Reading antibody mutations against the cold shock protein CspA

How can an antibody grip a surface that sets exposed aromatic rings beside lysines, arginines and acidic side chains? Rings invite nonpolar cover, while charged groups give up water reluctantly unless offered a partner. This is the problem posed by our site on CspA, a cold shock protein from Rhodobacterales. The structures and binding effects described here may be plausible, but they are computed predictions, not measurements.

The target sequence is: MPSGTVKWFNTTKGYGFIEPDEGGKDVFVHISQVERSGLTGLSDNMKVGYELTEGRDGRQMAGDIRPL

The starting antibody Fv is: VH: EVQLLESGGGLVQPGGSLRLSCAASGFTVISYAMSWVRQAPGKGLEWVSAISVGGGRTYYADSVKGRFTISRDNSKNTLYLQMNSLRAEDTAVYYCAKTEVFIDYWGQGTLVTVSS VL: DIQMTQSPSSLSASVGDRVTITCRASQSIHELLNWYQQKPGKAPKLLIYAADDLESGVPSRFSGSGSGTDFTLTISSLQPEDFATYYCQQDYSEFAVTFGQGTKVEIK

Predicted complex (target, then binder):
């Protein structure tokens, strides 16, 4: 199960990034996936579980985001 | 240096088919979401289709769904758009585009003209 | 669907003028808005992403502002090479990328 730490998320801009626990590239987080996860935003340094998913434009992003 | 070069445009009759190609260099197409955006003569930009990072999923505008197919060939680092059942309203310059977080690079386009 | 409306549709200005182009979204898109420049016969080029972040290599006379529904692209001192059409593009909708209809900038 993928997990990581919110590197930053800015609700005004509508996006941010998660630093994966297993390393590799930061994972893009779009506010639409945060909202679908039942959240209004993410806090910097927050621990989260997530799944890799796609926007309808084909971009890879974090989805199904859960606070840990 | 990132480069995208579209080809395969031309004149075709309504109901016909064309296959567009987009040869990429300076990056690998599998690593990014890739898309086609078109522009009818004298008109604005209209998103047409996208293929996901890794190529697992494809997406289409309602206006082309069922008629157009986006694909890629990793060995040639090339994106394709198969266009079937072409209509006059499909006449446009077709651009290939690369997306990392946002669309950050566009090719120069290839003209498709659908006319009797 | 999210509709993007640009204003004006076209304008003429002199070299050195300050030029302002606006873009309005039909619902809040936060700052998920990009600006593209398209010169005649050329492909679009990304200028501004996420409302106010300048793309690498873009001259500092270009700037963006706004959030929610109202967005502005500003050229602080218009240059001859800025003759182009400018498009805004929303990046919030999960179903389709949507562009504004464009603003044509002509140099007097």
């Amino acid at each position: 199960m993928p997990s990581g730490t919110v590197k930053w998320f800015n609700t005004t801009k509508g996006y941010g990034f998660i630093e994966p626990d297993e390393g590799g590239k930061d994972v893009f987080v779009h506010i639409s996936q945060v909202e679908r996860s039942g959240l209004t935003g993410l806090s910097d340094n927050m621990k989260v579980g997530y799944e890799l998913t796609e926007g309808r434009d084909g971009r890879q992003m974090a989805g199904d985001i859960r606070p840990l | 240096e990132v480069q995208l070069l579209e080809s395969g445009g031309g004149l075709v009759q309504p109901g016909g088919s064309l296959r567009l190609s987009c040869a990429a260099s300076g990056f690998t197409v599998i690593s990014y979401a890739m898309s086609w955006v078109r522009q009818a003569p004298g008109k604005g930009l209209e998103w047409v289709s996208a293929i996901s990072v890794g190529g697992g999923r494809t997406y289409y505008a309602d206006s082309v769904k069922g008629r157009f197919t986006i694909s890629r060939d990793n060995s040639k680092n090339t994106l394709y758009l198969q266009m079937n059942s072409l209509r006059a309203e499909d006449t446009a310059v077709y651009y290939c585009a690369k997306t990392e977080v946002f669309i950050d690079y566009w090719g120069q386009g290839t003209l498709v003209t659908v006319s009797s | 669907d999210i509709q993007m409306t640009q204003s004006p549709s076209s304008l003429s200005a002199s070299v050195g003028d300050r030029v302002t182009i606006t873009c309005r979204a039909s619902q809040s898109i936060h700052e998920l808005l990009n600006w593209y420049q398209q010169k005649p016969g050329k492909a679009p080029k990304l200028l501004i992403y996420a409302a106010d972040d300048l793309e690498s290599g873009v001259p500092s006379r270009f700037s963006g502002s706004g959030s929610g529904t109202d967005f502005t692209l500003t050229i602080s001192s218009l240059q001859p090479e800025d003759f182009a059409t400018y498009y805004c593009q929303q990046d919030y909708s999960e179903f389709a990328v949507t562009f504004g209809q464009g603003t044509k900038v002509e140099i007097k």

HC and LC mark residues of the heavy and light chains, and residues without a chain label belong to CspA. Numbering is sequential along each chain. Every step is compared with the reference, the best design so far.

We begin with HC Phe102→Trp in CDR-H3, where the phenylalanine rests against Tyr15. Computed binding goes up, and this design becomes the reference. The tryptophan meets the same tyrosine, and its broader ring probably covers it more fully.

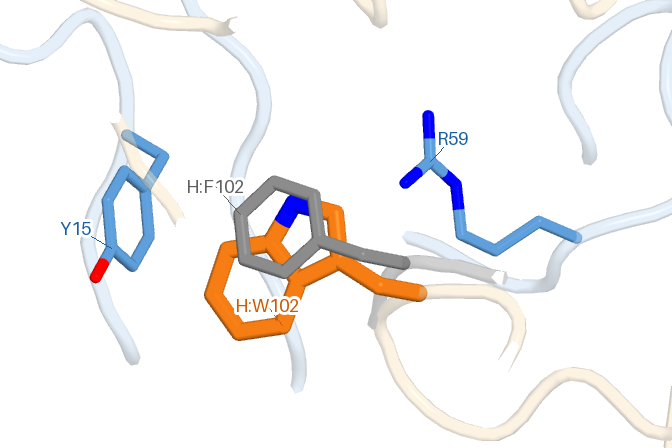
HC Phe102→Trp with Tyr15 and Arg59, showing the old side chain in gray, the new one in orange and target residues in blue. The close-ups each come from a single predicted structure, whose polar contacts are dashed; only those that persist from model to model count as bonds in the text.

Next comes LC Ala50→Gln in CDR-L2. The alanine touches Tyr15 and hydrogen-bonds to Lys13 through its backbone. The variant underperforms badly in silico and is discarded. No reliable bound structure emerges, so we can only suspect that a long, polar side chain fits poorly here.

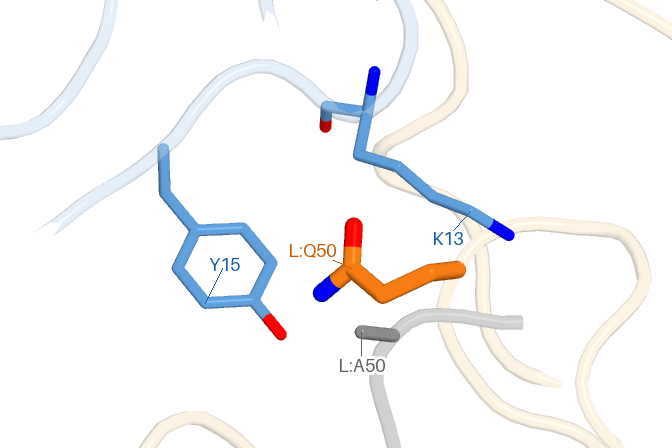
LC Ala50→Gln with Lys13 and Tyr15.

LC Glu31→Met changes a CDR-L1 residue that lies along Thr12 and Lys13, bonds to their backbones and forms a salt bridge with the lysine. Computed binding rises, and the mutation is kept. Methionine still lies against both residues, without the salt bridge. The contacts do not fully explain the gain, but Lys13 already pairs with LC Asp52 and LC Asp53, so another carboxylate may not repay the cost of shedding its water.

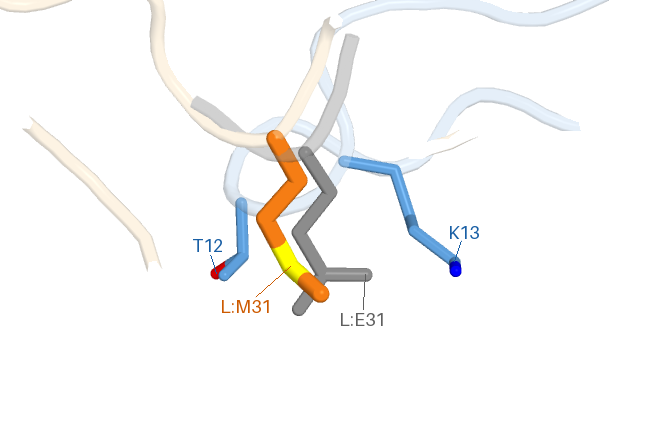
LC Glu31→Met with Thr12 and Lys13.

Next door, LC His30→Arg replaces a histidine that now contacts only Ile31. This design outperforms the reference in silico and takes its place. Arginine retains that contact, touches Gly14, hydrogen-bonds to the Thr11 backbone and forms a salt bridge with Glu35. Its reach and positive charge seem well matched to this acidic spot on the helix.

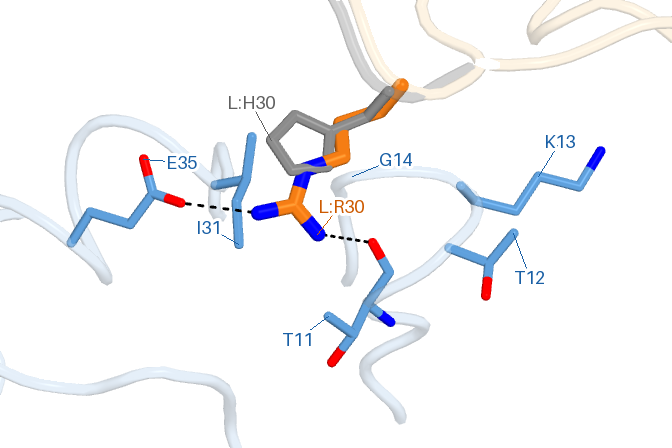
LC His30→Arg with Thr11, Gly14, Ile31 and Glu35.

The following step combines HC Tyr59→Glu/HC Glu100→Gln/LC Asp52→Gln. The tyrosine hydrogen-bonds to Glu54 and touches Arg56 and Gly58, while the two acids pair with Lys25 and Lys13, respectively. Computed binding falls sharply, and the reference stands. HC Glu59 gains a salt bridge to Arg56, but the glutamines only graze the lysines. Losing those charge pairs and placing an acid near Glu54 could both hurt, and this step cannot separate them.

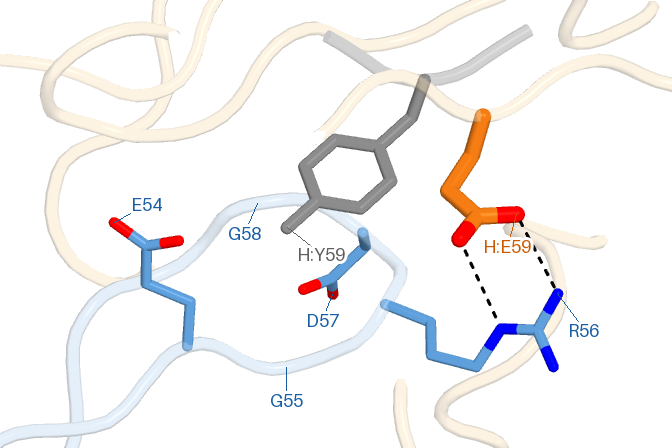
HC Tyr59→Glu with Glu54, Arg56 and Gly58.

Now consider HC Ala33→Gly/LC Glu94→Ile/LC Phe95→Asp. The CDR-H1 alanine touches Gly58. In CDR-L3, the glutamate hydrogen-bonds to Ser32 and Gln33 and pairs with Arg36, and the phenylalanine leans on Arg56. Computed binding goes up, and all three mutations carry forward.

LC Ile94 settles among His30, Ser32, Gln33, Arg36 and Met61, preserving the backbone bond to Arg56, while LC Asp95 takes over the salt bridge to Arg36. HC Gly33 only brushes the target, and nearby HC Val53 regains a backbone bond to Gly58. Filling a niche while moving the charge one position along is an attractive explanation, though no single mutation can be credited.

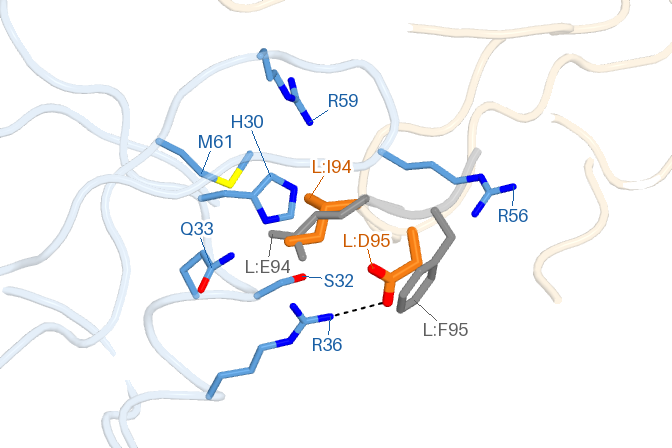
LC Glu94→Ile/LC Phe95→Asp with His30, Ser32, Gln33, Arg36, Arg56 and Met61.

HC Gly33→Tyr puts a ring where glycine skims Asp57, Gly58 and Arg59. Computed binding drops steeply, so glycine stays. Tyrosine contacts all three and bonds to the Asp57 backbone, but HC Val53 loses its bond to Gly58, and HC Trp47 and HC Ala50 lose their target contacts. The ring probably props the loop away from the heavy chain: a residue can gain contacts at its neighbors' expense.

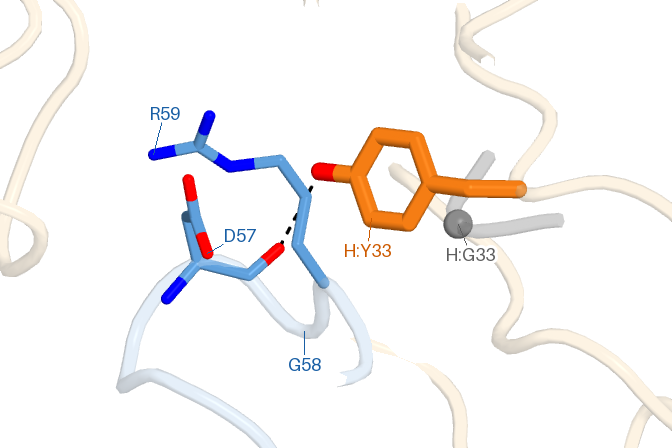
HC Gly33→Tyr with Asp57, Gly58 and Arg59.

HC Tyr59→Asn alters the CDR-H2 tyrosine alone, which at this point hydrogen-bonds to Glu54 and lies against it and Arg56. Computed binding is essentially unchanged, and the reference remains. Asparagine touches Arg56 and bonds to its backbone, apparently trading one polar contact for another.

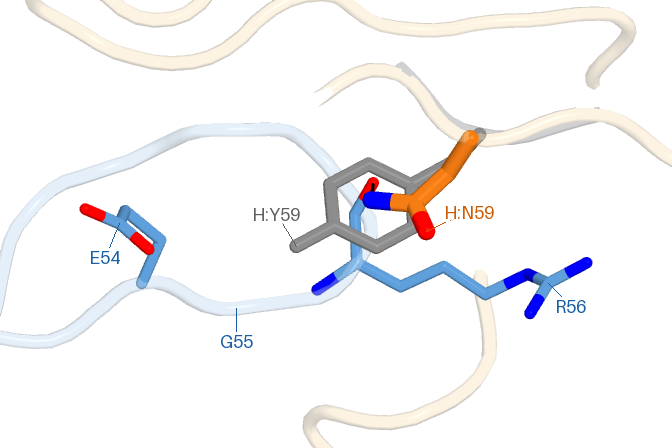
HC Tyr59→Asn with Glu54, Gly55 and Arg56.

HC Tyr59→Lys replaces the same ring and its hydrogen bond to Glu54. The variant performs on a par with the reference in silico and is not adopted. Lysine stretches along Glu54, Gly55 and Arg56 and forms a salt bridge with the glutamate. The aromatic ring thus seems dispensable when another side chain supplies a polar link to this loop.

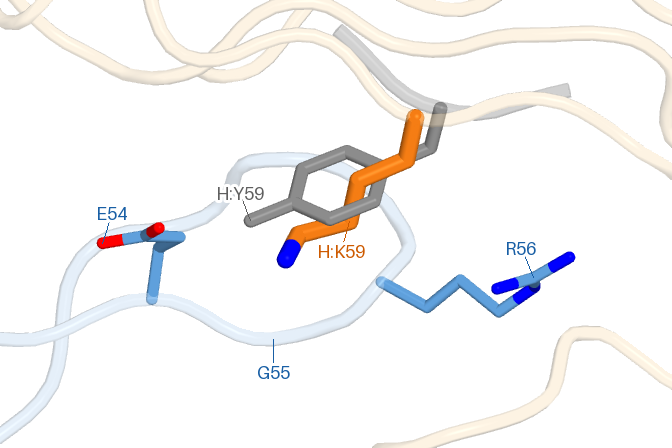
HC Tyr59→Lys with Glu54, Gly55 and Arg56.

In HC Met34→Arg/LC Tyr49→Ile/LC Tyr92→Asp, the first two residues have only glancing contact with Asp57 and Tyr15, respectively. LC Tyr92 rests on Ile31 and hydrogen-bonds to Glu35 and, through its backbone, Ser32. The combination underperforms in silico and is set aside. HC Arg34 finds no stable partner, LC Ile49 remains marginal, and LC Asp92 keeps only the Ser32 bond. An acid near Glu35 is a plausible liability, but so is a charge at HC position 34, which usually points into the antibody's core.

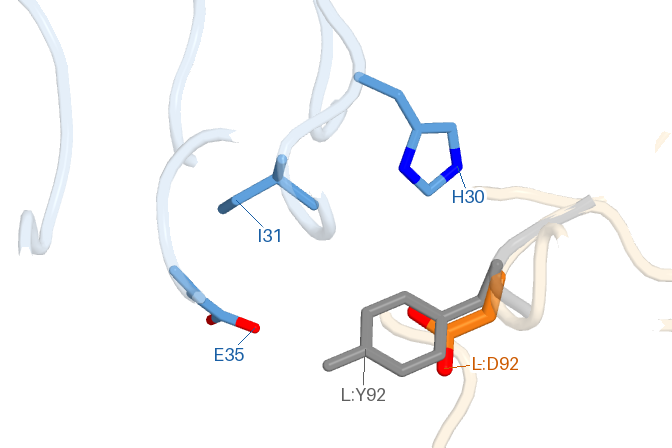
LC Tyr92→Asp with His30, Ile31 and Glu35.

LC Met31→Trp enlarges the residue lying along Thr12 and Lys13, currently backbone-bonded to Thr12. Computed binding holds level, so methionine is retained. Tryptophan covers the same residues without that bond, suggesting that extra bulk is tolerated here but finds little more to grip.

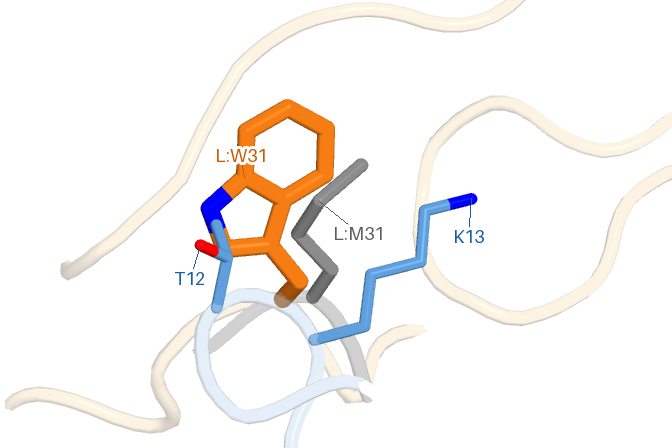
LC Met31→Trp with Thr12 and Lys13.

HC Gly33→His/LC Ala50→Tyr/LC Asp91→Trp introduces three rings. The glycine sits by the Asp57 loop, the alanine meets Lys13 and Tyr15, and the aspartate pairs with Arg59 and bonds through its backbone to His30. Computed binding goes down by a wide margin, and the design is rejected. Its placement on the target is too uncertain to read contacts from. Crowding is a reasonable guess given the earlier results at HC 33 and LC 50, though removing the charge opposite Arg59 may also matter.

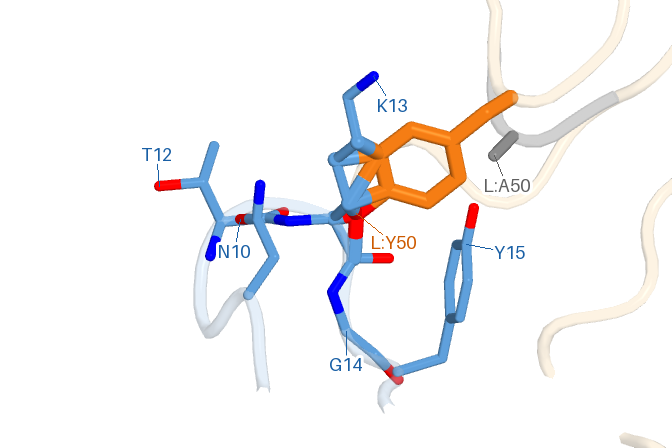
LC Ala50→Tyr with Lys13, Gly14 and Tyr15.

With HC Arg57→Ser/HC Tyr59→Phe/LC Asp91→Asn, the residues at stake are the arginine paired with Glu54, the tyrosine hydrogen-bonded to it, and the aspartate that pairs with Arg59 while lying near Asp57. The variant underperforms in silico, leaving the reference in place. Serine hydrogen-bonds to Glu54, phenylalanine touches Gly55 and Arg56, and asparagine makes backbone bonds to His30 and Arg59. These neutral contacts may be poor substitutes for the salt bridges, although the cost cannot be assigned to one mutation.

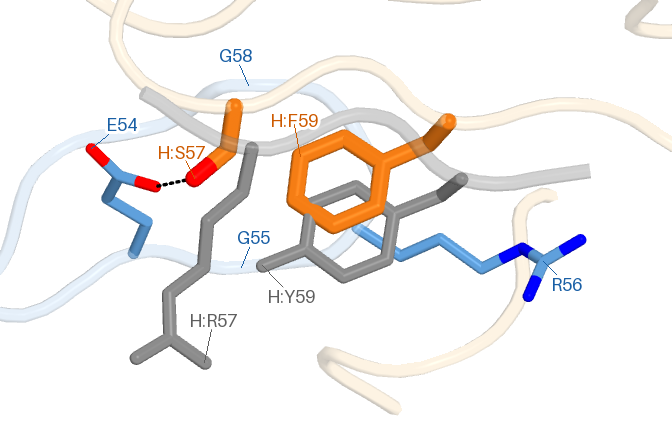
HC Arg57→Ser/HC Tyr59→Phe with Glu54, Gly55 and Arg56.

LC Asp53→Ile exchanges a CDR-L2 salt-bridge partner of Lys13 for a hydrocarbon. Computed binding goes down, and aspartate stays. Isoleucine hardly reaches Tyr15, and the bond from the LC Ala50 backbone to Lys13 also disappears. Unlike the glutamate once at LC 31, this acid appears to help hold the lysine in position.

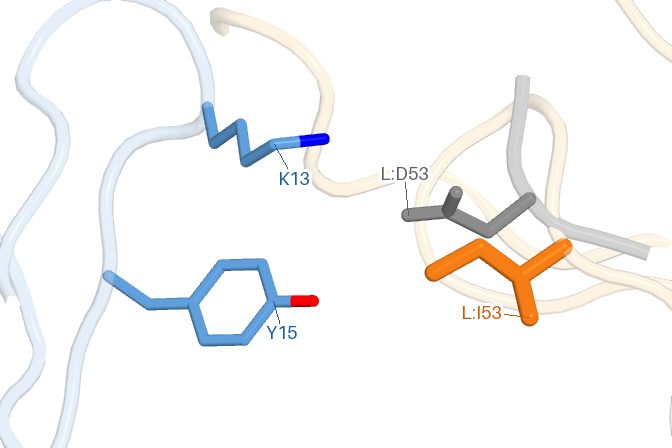
LC Asp53→Ile with Lys13 and Tyr15.

LC Leu32→Asp changes a CDR-L1 residue nestled against Gly14 and His30. The design heavily underperforms in silico and is dropped. Aspartate hydrogen-bonds to His30 but gives up the snug nonpolar contact, and farther away HC Tyr59 lets go of Glu54. A hydrogen bond probably cannot pay for burying a charge where leucine sat.

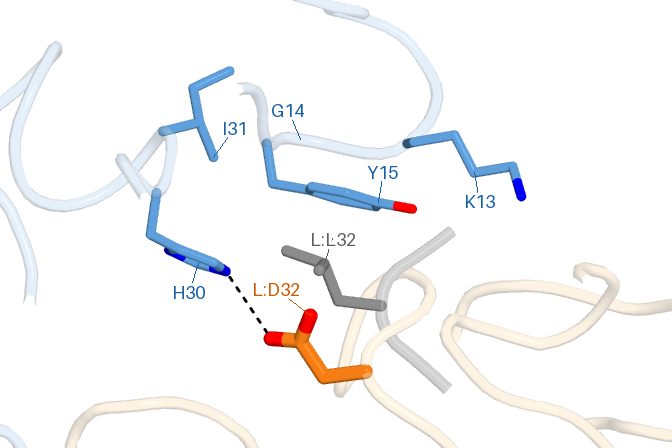
LC Leu32→Asp with Gly14, Tyr15 and His30.

LC Ala50→Val adds two methyl groups to the residue that touches Tyr15 and bonds to Lys13. Computed binding stays about the same, and alanine is kept. Valine preserves both interactions and also leans on Lys13, while LC Leu32 loses contact with His30. There seems to be room for a compact nonpolar group, though evidently not for glutamine.

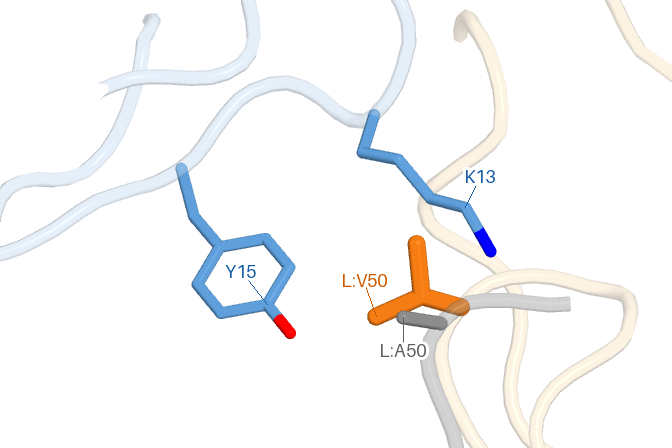
LC Ala50→Val with Lys13 and Tyr15.

The best design overall carries HC Ala33→Gly/HC Phe102→Trp and LC His30→Arg/LC Glu31→Met/LC Glu94→Ile/LC Phe95→Asp. Its interface is modelled with confidence, and it far outperforms the starting antibody in silico.

Its sequence is: VH: EVQLLESGGGLVQPGGSLRLSCAASGFTVISYGMSWVRQAPGKGLEWVSAISVGGGRTYYADSVKGRFTISRDNSKNTLYLQMNSLRAEDTAVYYCAKTEVWIDYWGQGTLVTVSS VL: DIQMTQSPSSLSASVGDRVTITCRASQSIRMLLNWYQQKPGKAPKLLIYAADDLESGVPSRFSGSGSGTDFTLTISSLQPEDFATYYCQQDYSIDAVTFGQGTKVEIK

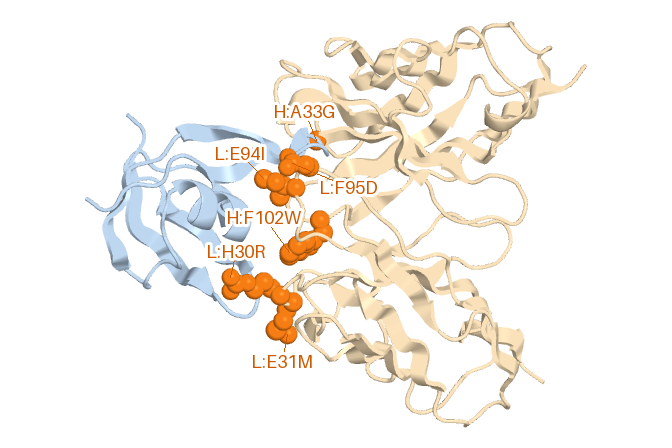
The final complex, with CspA in pale blue, the antibody in pale orange and side chains that differ from the start as orange spheres.

What does this target want from a binder? The predictions favor nonpolar cover for its rings and nearby surfaces: tryptophan at HC 102 against Tyr15, leucine at LC 32 against Gly14 and His30, and methionine or tryptophan at LC 31 along Thr12 and Lys13. HC Val101 covers Phe17 and Phe28, though it was never varied. Isoleucine at LC 94 with aspartate at LC 95 suits the helix around Arg36, on evidence from a combined step.

They also favor well-placed charges, most clearly arginine at LC 30 for Glu35 and aspartate at LC 53 for Lys13. Support for keeping LC Asp52, LC Asp91, LC Tyr92, HC Arg57 and HC Glu100 is weaker, since each changed only alongside other mutations. HC 59 accepts tyrosine, asparagine or lysine about equally. The predictions argue against a bulky ring at HC 33, a long side chain at LC 50 and an acid at LC 32, and they favor keeping HC 33 and LC 50 small.